# Tuning a nanobody against ribosomal protein bS6

The target was bS6, a protein of the bacterial small ribosomal subunit. The modelled site covered one face of a helix and the strand beside it.

Target sequence: MNNYEVVFIVRPDADENIIKGTIQKVSETVGNLKGQIIKTEEWGKRRLAYAIKKHSEGNYIMVNMSSTPETCKEVERVLRLSEDVIRYQAVRKVEEKTTRKTKKKTTSAHKETNDERKPE

Starting nanobody: EVQLLESGGGEVQPGGSLRLSCAASGFTFDYLFMSWYRQAPGKQREWVSTIFLSGRAYYAESVKGRFTISRDNAKNTLYLQMSSLRAEDTAVYYCATQDIYRGFIFGGGADYWGQGTLVTVKP

The predicted pose of the binder on its target:
Amino acid sequence: MNNYEVVFIVRPDADENIIKGTIQKVSETVGNLKGQIIKTEEWGKRRLAYAIKKHSEGNYIMVNMSSTPETCKEVERVLRLSEDVIRYQAVRKVEEKTTRKTKKKTTSAHKETNDERKPE
Amino acid sequence: EVQLLESGGGEVQPGGSLRLSCAASGFTFDYLFMSWYRQAPGKQREWVSTIFLSGRAYYAESVKGRFTISRDNAKNTLYLQMSSLRAEDTAVYYCATQDIYRGFIFGGGADYWGQGTLVTVKP
């Protein structure tokens, strides 16, 4: 079991049901494959620290989860196949006590895990 | 705040059927993982079923093929259709839920619970 942070971006014109439906599908995928969702956060419609396009916004969701690598790959496949997800990235978190224990430092991570062009 | 009210319990013969309902209020129903749990006398509470917004449903092995969970988001209501009931299904059945943004694992509990409705299957 590894700890992953999955950030995905839903198209900016999606309504709340589409956003919630995508979150639930990720949670379902993880649970069905015996993983655990630790928390899910809507970061809202955000401008990107990096312009992906001049449009440069979307509905950001972060999912922190504990799962096998195979489960993480299945989550990525689900997000890749979704019509509503325009970007996603999963990063394995190396644990640590890091440690300011350790939540605080994630407040600025909003800008990093949204590079869809990378998975190409 | 979320409030959950179960109904529909009662006594049935083995092989009989019941339909449980759970009325939810206090939140937008769509933001919830909705589940049924049950607790037999003297036993730990056990997970029965969970349904997602998509309508996809998951069941404990002990009830697969006999129970059907459903939700009506417009009415903020969760259902459990129980069929082919057995003596070991006798329990208090609880509607349970949590926000989709909290942690999630099948059978891992919930943040909000109803008071329960008793189902008795006579041997």
């Amino acid at each position: 079991m590894n700890n992953y942070e999955v950030v995905f971006i839903v198209r900016p014109d999606a309504d709340e049901n589409i956003i919630k439906g995508t979150i639930q599908k990720v949670s379902e995928t993880v649970g069905n494959l015996k993983g655990q969702i630790i928390k899910t956060e809507e970061w809202g419609k955000r401008r990107l620290a990096y312009a992906i396009k001049k449009h440069s916004e979307g509905n950001y969701i972060m999912v922190n989860m504990s799962s096998t690598p195979e489960t993480c790959k299945e989550v990525e496949r689900v997000l890749r196949l979704s019509e509503d997800v325009i970007r996603y990235q999963a990063v394995r978190k190396v644990e640590e006590k890091t440690t300011r224990k350790t939540k605080k430092k994630t407040t600025s991570a909003h800008k990093e895990t949204n590079d869809e062009r990378k998975p190409e | 705040e979320v409030q959950l009210l179960e109904s529909g319990g009662g006594e049935v013969q083995p092989g009989g059927s019941l339909r449980l309902s759970c009325a939810a209020s206090g939140f937008t129903f769509d933001y919830l993982f909705m589940s049924w749990y049950r607790q037999a006398p003297g036993k730990q509470r056990e997970w029965v079923s969970t349904i997602f917004l998509s309508g996809r449903a998951y069941y404990a092995e002990s009830v697969k093929g006999r129970f059907t969970i459903s939700r009506d988001n417009a009415k903020n209501t969760l259902y459990l259709q129980m069929s082919s009931l057995r003596a070991e299904d006798t329990a208090v059945y609880y509607c349970a839920t949590q926000d989709i943004y909290r942690g999630f694992i099948f059978g891992g509990g919930a943040d909000y619970w109803g008071q329960g409705t008793l189902v008795t299957v006579k041997p």

All structures and outcomes here came from computational prediction, and none was measured. Numbering runs sequentially along each chain rather than following an antibody scheme. Every substitution was made in the binder, on the current lead, meaning the best design up to that point.

## Mutant 1

Leucine 32 in CDR1, which only grazed target Gln24, was changed to tyrosine. The variant was predicted to bind more tightly than the starting design and became the current lead.

Tyr32 also just grazed Gln24, but binder Asp30 gained a backbone hydrogen bond to that residue, and binder Tyr101 packed against and hydrogen-bonded to target Lys20. Binder Phe52 lost contact with Gln24, and binder Gly103 lost its backbone bond to target Ile38. The benefit was probably indirect, through repositioning of the loops.

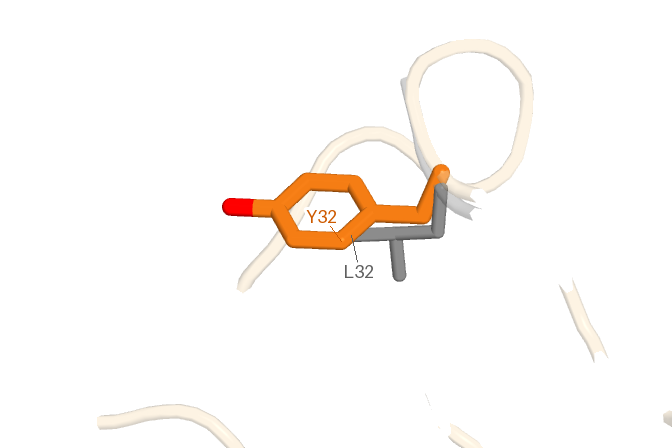
Leucine 32 to tyrosine, old side chain gray and new orange, with no target residue (blue in other close-ups) near enough to draw. Throughout, dashed lines are the polar contacts of just the one model drawn; some don't hold up in repeat predictions, and the text doesn't count them.

## Mutant 2

This mutant paired arginine 56 to serine with phenylalanine 106 to proline. Arg56 in CDR2 had formed a salt bridge with target Glu28, near the like-charged target Lys25, while Phe106 in CDR3 lay against target Gly31 and Asn32. Compared with the current lead, the pair showed a large loss of predicted affinity.

No reliable binding arrangement emerged. Losing either the polar bond or the aromatic ring could have been responsible.

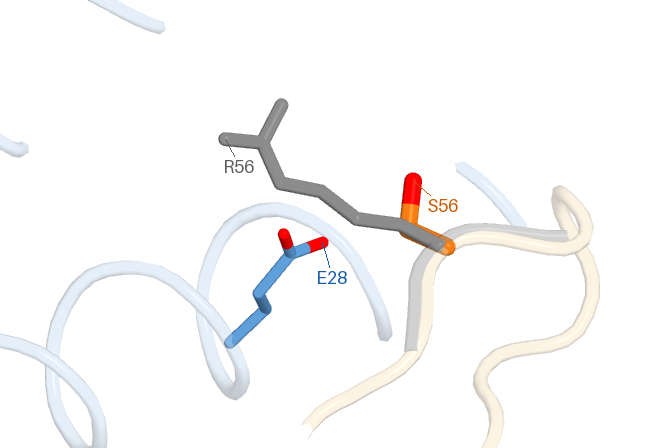
Arginine 56 to serine beside target Glu28, overlaid on the earlier pose.

## Mutant 3

Phenylalanine 106, which covered target Gly31 and Asn32, was changed to leucine. This was flagged as probably a looser binder than the current lead.

Leu106 kept Gly31 but lost Asn32, while binder Leu53 gained contact with target Gln24. Glycine leaves a flat patch on a helix, which a ring may cover better than a branched side chain.

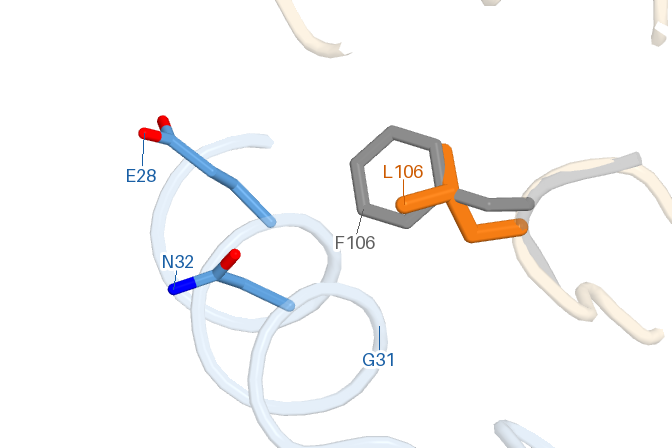
Phenylalanine 106 to leucine with target Glu28, Gly31 and Asn32.

## Mutant 4

Tyrosine 31 to glutamine was combined with phenylalanine 106 to leucine. Tyr31 in CDR1 had rested on target Glu16 and Lys20, and Phe106 on target Gly31 and Asn32. Together, the substitutions were predicted to make binding much worse.

The binder could not be placed with confidence. Since Leu106 alone had cost less, the Tyr31 ring probably helped hold the other end of the helix, at least in this background.

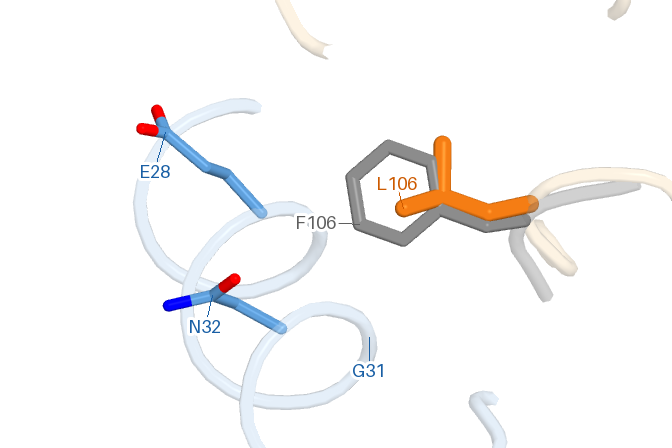
Phenylalanine 106 to leucine near target Glu28, Gly31 and Asn32, overlaid on the earlier pose.

## Mutant 5

Tyrosine 58 in CDR2 was changed to aspartate. It had hydrogen-bonded to target Glu28 and packed against both Glu28 and Asn32. The prediction placed this mutant far below the current lead.

Its pose was uncertain. Aspartate likely gave up the ring's packing while bringing a negative charge near the already negative Glu28.

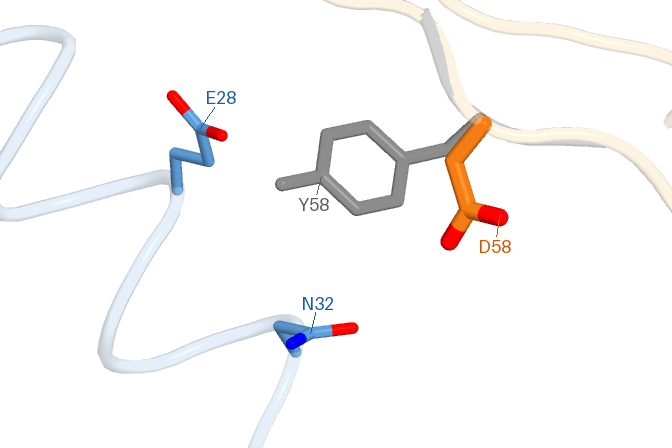
Tyrosine 58 to aspartate near target Glu28 and Asn32, overlaid on the earlier pose.

## Mutant 6

Phenylalanine 52 to serine came with phenylalanine 106 to glutamine. Phe52 in CDR2 had leaned on target Glu28, and Phe106 on target Gly31 and Asn32. With both substitutions in, predicted affinity fell sharply.

No convincing complex formed in the model. Trading two rings for polar side chains probably removed too much packing, though their shares could not be separated.

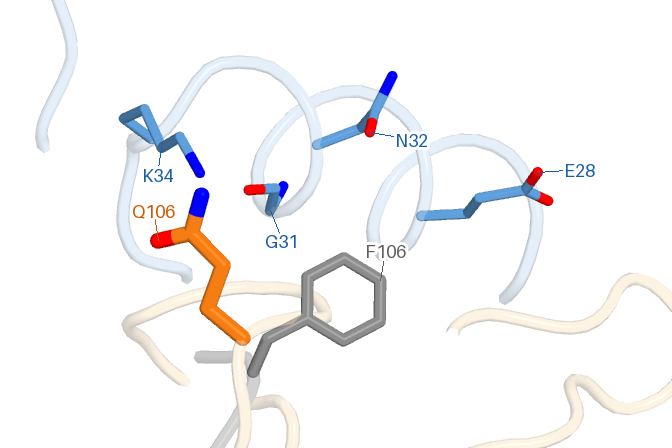
Phenylalanine 106 to glutamine near target Glu28, Gly31, Asn32 and Lys34, overlaid on the earlier pose.

## Mutant 7

Isoleucine 105 in CDR3, which only brushed target Gly35 in the current lead, was changed to arginine. This variant was expected to bind more tightly and was carried forward.

Arg105 packed against target Gln36 on the strand. A long side chain with a polar tip plausibly suited that glutamine better than a short hydrophobic one.

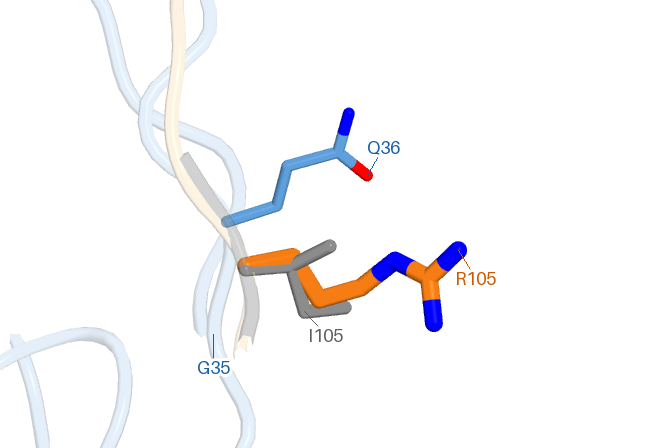
Isoleucine 105 to arginine with target Gly35 and Gln36.

## Mutant 8

Arginine 56 to threonine was paired with tyrosine 58 to phenylalanine. The old residues had held target Glu28 by a salt bridge and a hydrogen bond, respectively. Relative to the current lead, computed affinity showed a large drop.

Both new residues still touched Glu28, and Phe58 kept target Asn32, but both polar bonds vanished. Binder Phe106 also lost contact with Asn32. Packing alone apparently could not satisfy the Glu28 carboxylate.

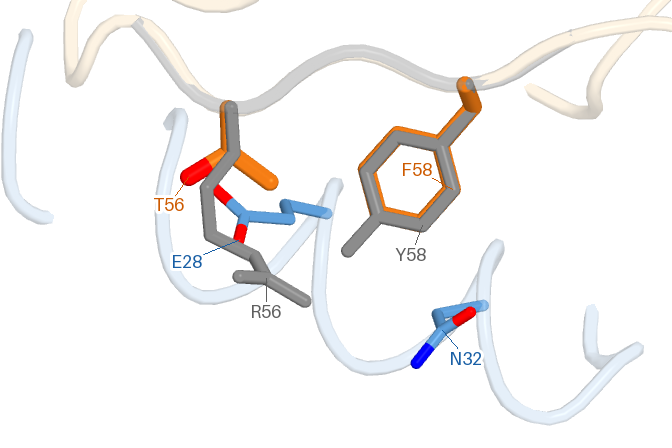
Arginine 56 to threonine and tyrosine 58 to phenylalanine near target Glu28 and Asn32, with the old binder overlaid on the new pose.

## Mutant 9

Phenylalanine 106, still seated on target Gly31 and Asn32, was changed to tyrosine. The model flagged this as probably far looser than the current lead.

There was no dependable pose to inspect. The added hydroxyl may have lacked room or a hydrogen-bonding partner.

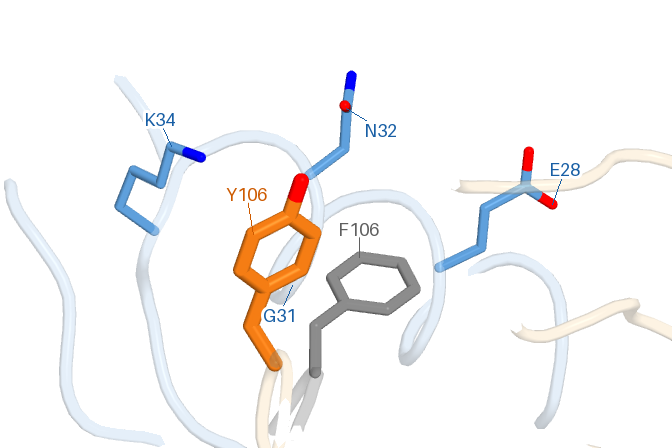
Phenylalanine 106 to tyrosine near target Glu28, Gly31, Asn32 and Lys34, overlaid on the earlier pose.

## Mutant 10

Aspartate 30 to serine was combined with aspartate 99 to serine. Asp30 in CDR1 had made a backbone hydrogen bond to target Gln24, while Asp99 in CDR3 had no consistent target contact. The pair was predicted to make the nanobody bind better, and this became the current lead.

Ser30 kept the bond and added packing against target Lys20, while Ser99 made no lasting contact. Binder Tyr101 stopped packing against target Lys20 and Ile23. The contacts did not clearly explain the gain, and neither substitution could be credited alone.

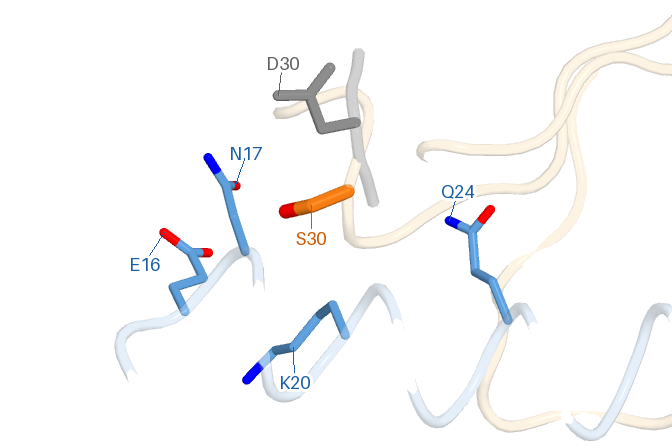
Aspartate 30 to serine with target Glu16, Asn17, Lys20 and Gln24.

## Mutant 11

Isoleucine 100 in CDR3, nestled against target Lys20, Ile23 and Gln24, was changed to histidine. Its modelled binding ranked far below that of the current lead.

His100 kept Lys20 and Ile23, lost Gln24 and made a backbone hydrogen bond to target Thr40. Binder Tyr101 lost its own backbone pairing with Thr40, and binder Ser30 lost its contacts, although binder Phe52 and Leu53 gained some packing. The polar ring probably fitted poorly and displaced its neighbors.

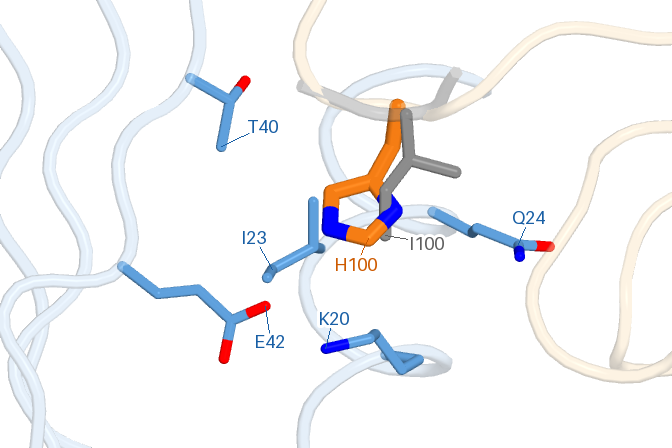
Isoleucine 100 to histidine with target Lys20, Ile23, Gln24, Thr40 and Glu42.

## Mutant 12

Tyrosine 58 to phenylalanine came with phenylalanine 104 to histidine. Tyr58 had engaged target Glu28 and Asn32, while Phe104 in CDR3 packed against target Ser27 and Ile37 and paired with the Ile37 backbone. Putting both in sent predicted affinity steeply down.

The model found no trustworthy placement. The missing hydroxyl, a more polar ring between helix and strand, or both may have been the cause.

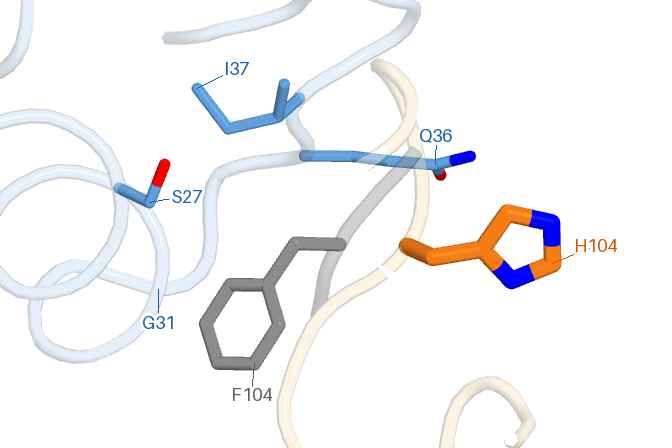
Phenylalanine 104 to histidine near target Ser27, Gly31, Gln36 and Ile37, overlaid on the earlier pose.

## Mutant 13

Phenylalanine 106 to proline was tried alone, replacing the ring over target Gly31 and Asn32. The variant was expected to bind much less tightly than the current lead.

Pro106 touched only Gly31, and the binder shifted on the target. Proline likely covered too little surface and may also have constrained the loop.

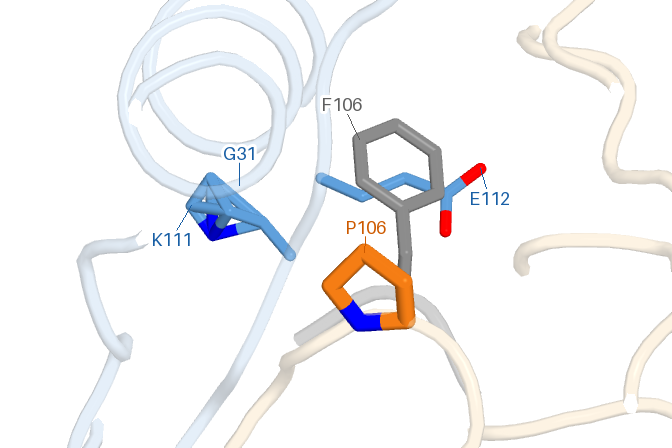
Phenylalanine 106 to proline near target Gly31, Lys111 and Glu112, with the old binder overlaid on the new pose.

## Mutant 14

Leucine 53 in CDR2, which made a backbone hydrogen bond to target Gln24, was changed to lysine. Against the current lead, it showed a large loss of modelled affinity.

The binding geometry was left unresolved. One possibility is that the new positive charge sat too near target Lys20.

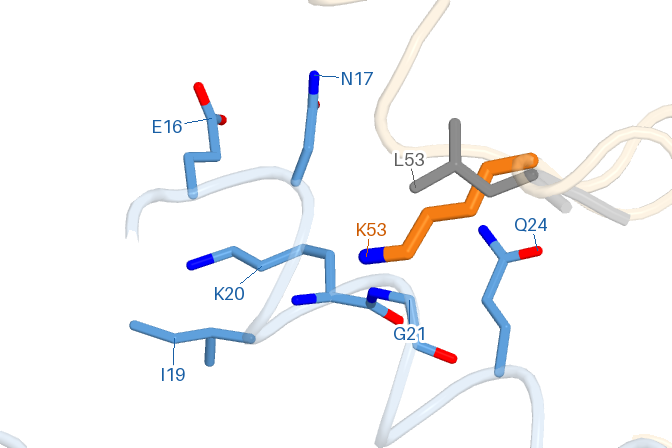
Leucine 53 to lysine near target residues including Lys20, Gly21 and Gln24, overlaid on the earlier pose.

## Mutant 15

Arginine 56, the salt-bridge partner of target Glu28, was changed to histidine. Predicted binding was about indistinguishable from that of the current lead, so arginine stayed.

His56 packed against Glu28 and hydrogen-bonded to it, suggesting that a hydrogen bond could stand in for the salt bridge.

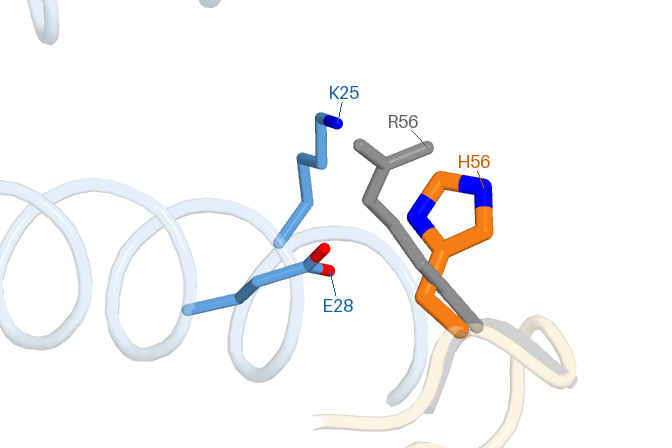
Arginine 56 to histidine with target Lys25 and Glu28.

## Mutant 16

Phenylalanine 52, which lay against target Glu28, was changed to leucine. The substitution was predicted to make binding far worse.

Leu52 still touched Glu28, but binder Ser30 lost its backbone bond to target Gln24. The ring may have helped position the neighboring loop, though the contacts only partly explained so large a drop.

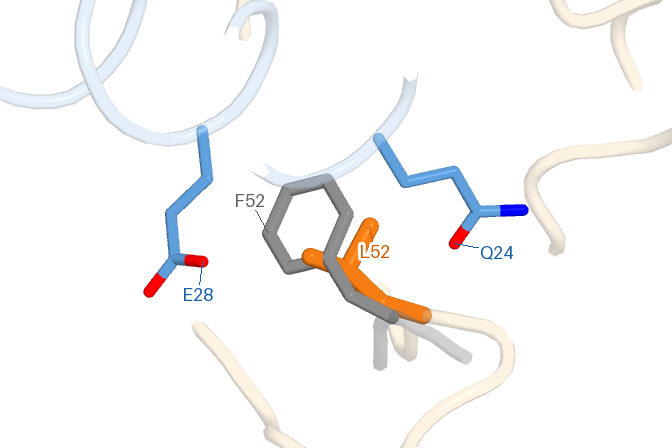
Phenylalanine 52 to leucine with target Gln24 and Glu28.

## What bS6 wants from a binder

The best design was mutant 10, predicted to bind far better than the start. It carried aspartate 30 to serine, leucine 32 to tyrosine, aspartate 99 to serine and isoleucine 105 to arginine.

Final sequence: EVQLLESGGGEVQPGGSLRLSCAASGFTFSYYFMSWYRQAPGKQREWVSTIFLSGRAYYAESVKGRFTISRDNAKNTLYLQMSSLRAEDTAVYYCATQSIYRGFRFGGGADYWGQGTLVTVKP

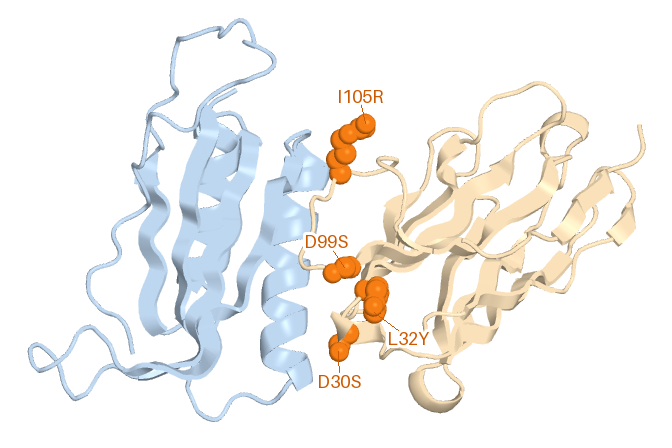
The final complex, with the target pale blue, the binder pale orange and side chains that differ from the start as orange spheres.

Along the target helix, the predictions favored binder Tyr31 against Glu16 and Lys20, hydrophobic Ile100 against Lys20, Ile23 and Gln24, and phenylalanine at 106 over Gly31 and Asn32. Target Glu28 was best served by a ring at binder position 52 and by polar partners: tyrosine at 58 and arginine or histidine at 56.

Along the strand, binder Tyr101, Gly103 and Phe104 paired backbone to backbone with target Thr40, Ile38 and Ile37, and arginine was favored over isoleucine at 105, beside target Gln36. The predictions also preferred binder Tyr32 and the serines at 30 and 99 taken together.

They argued against leucine, proline or tyrosine at 106, leucine at 52, lysine at 53, aspartate at 58 and histidine at 100, and against leaving target Glu28 without polar partners.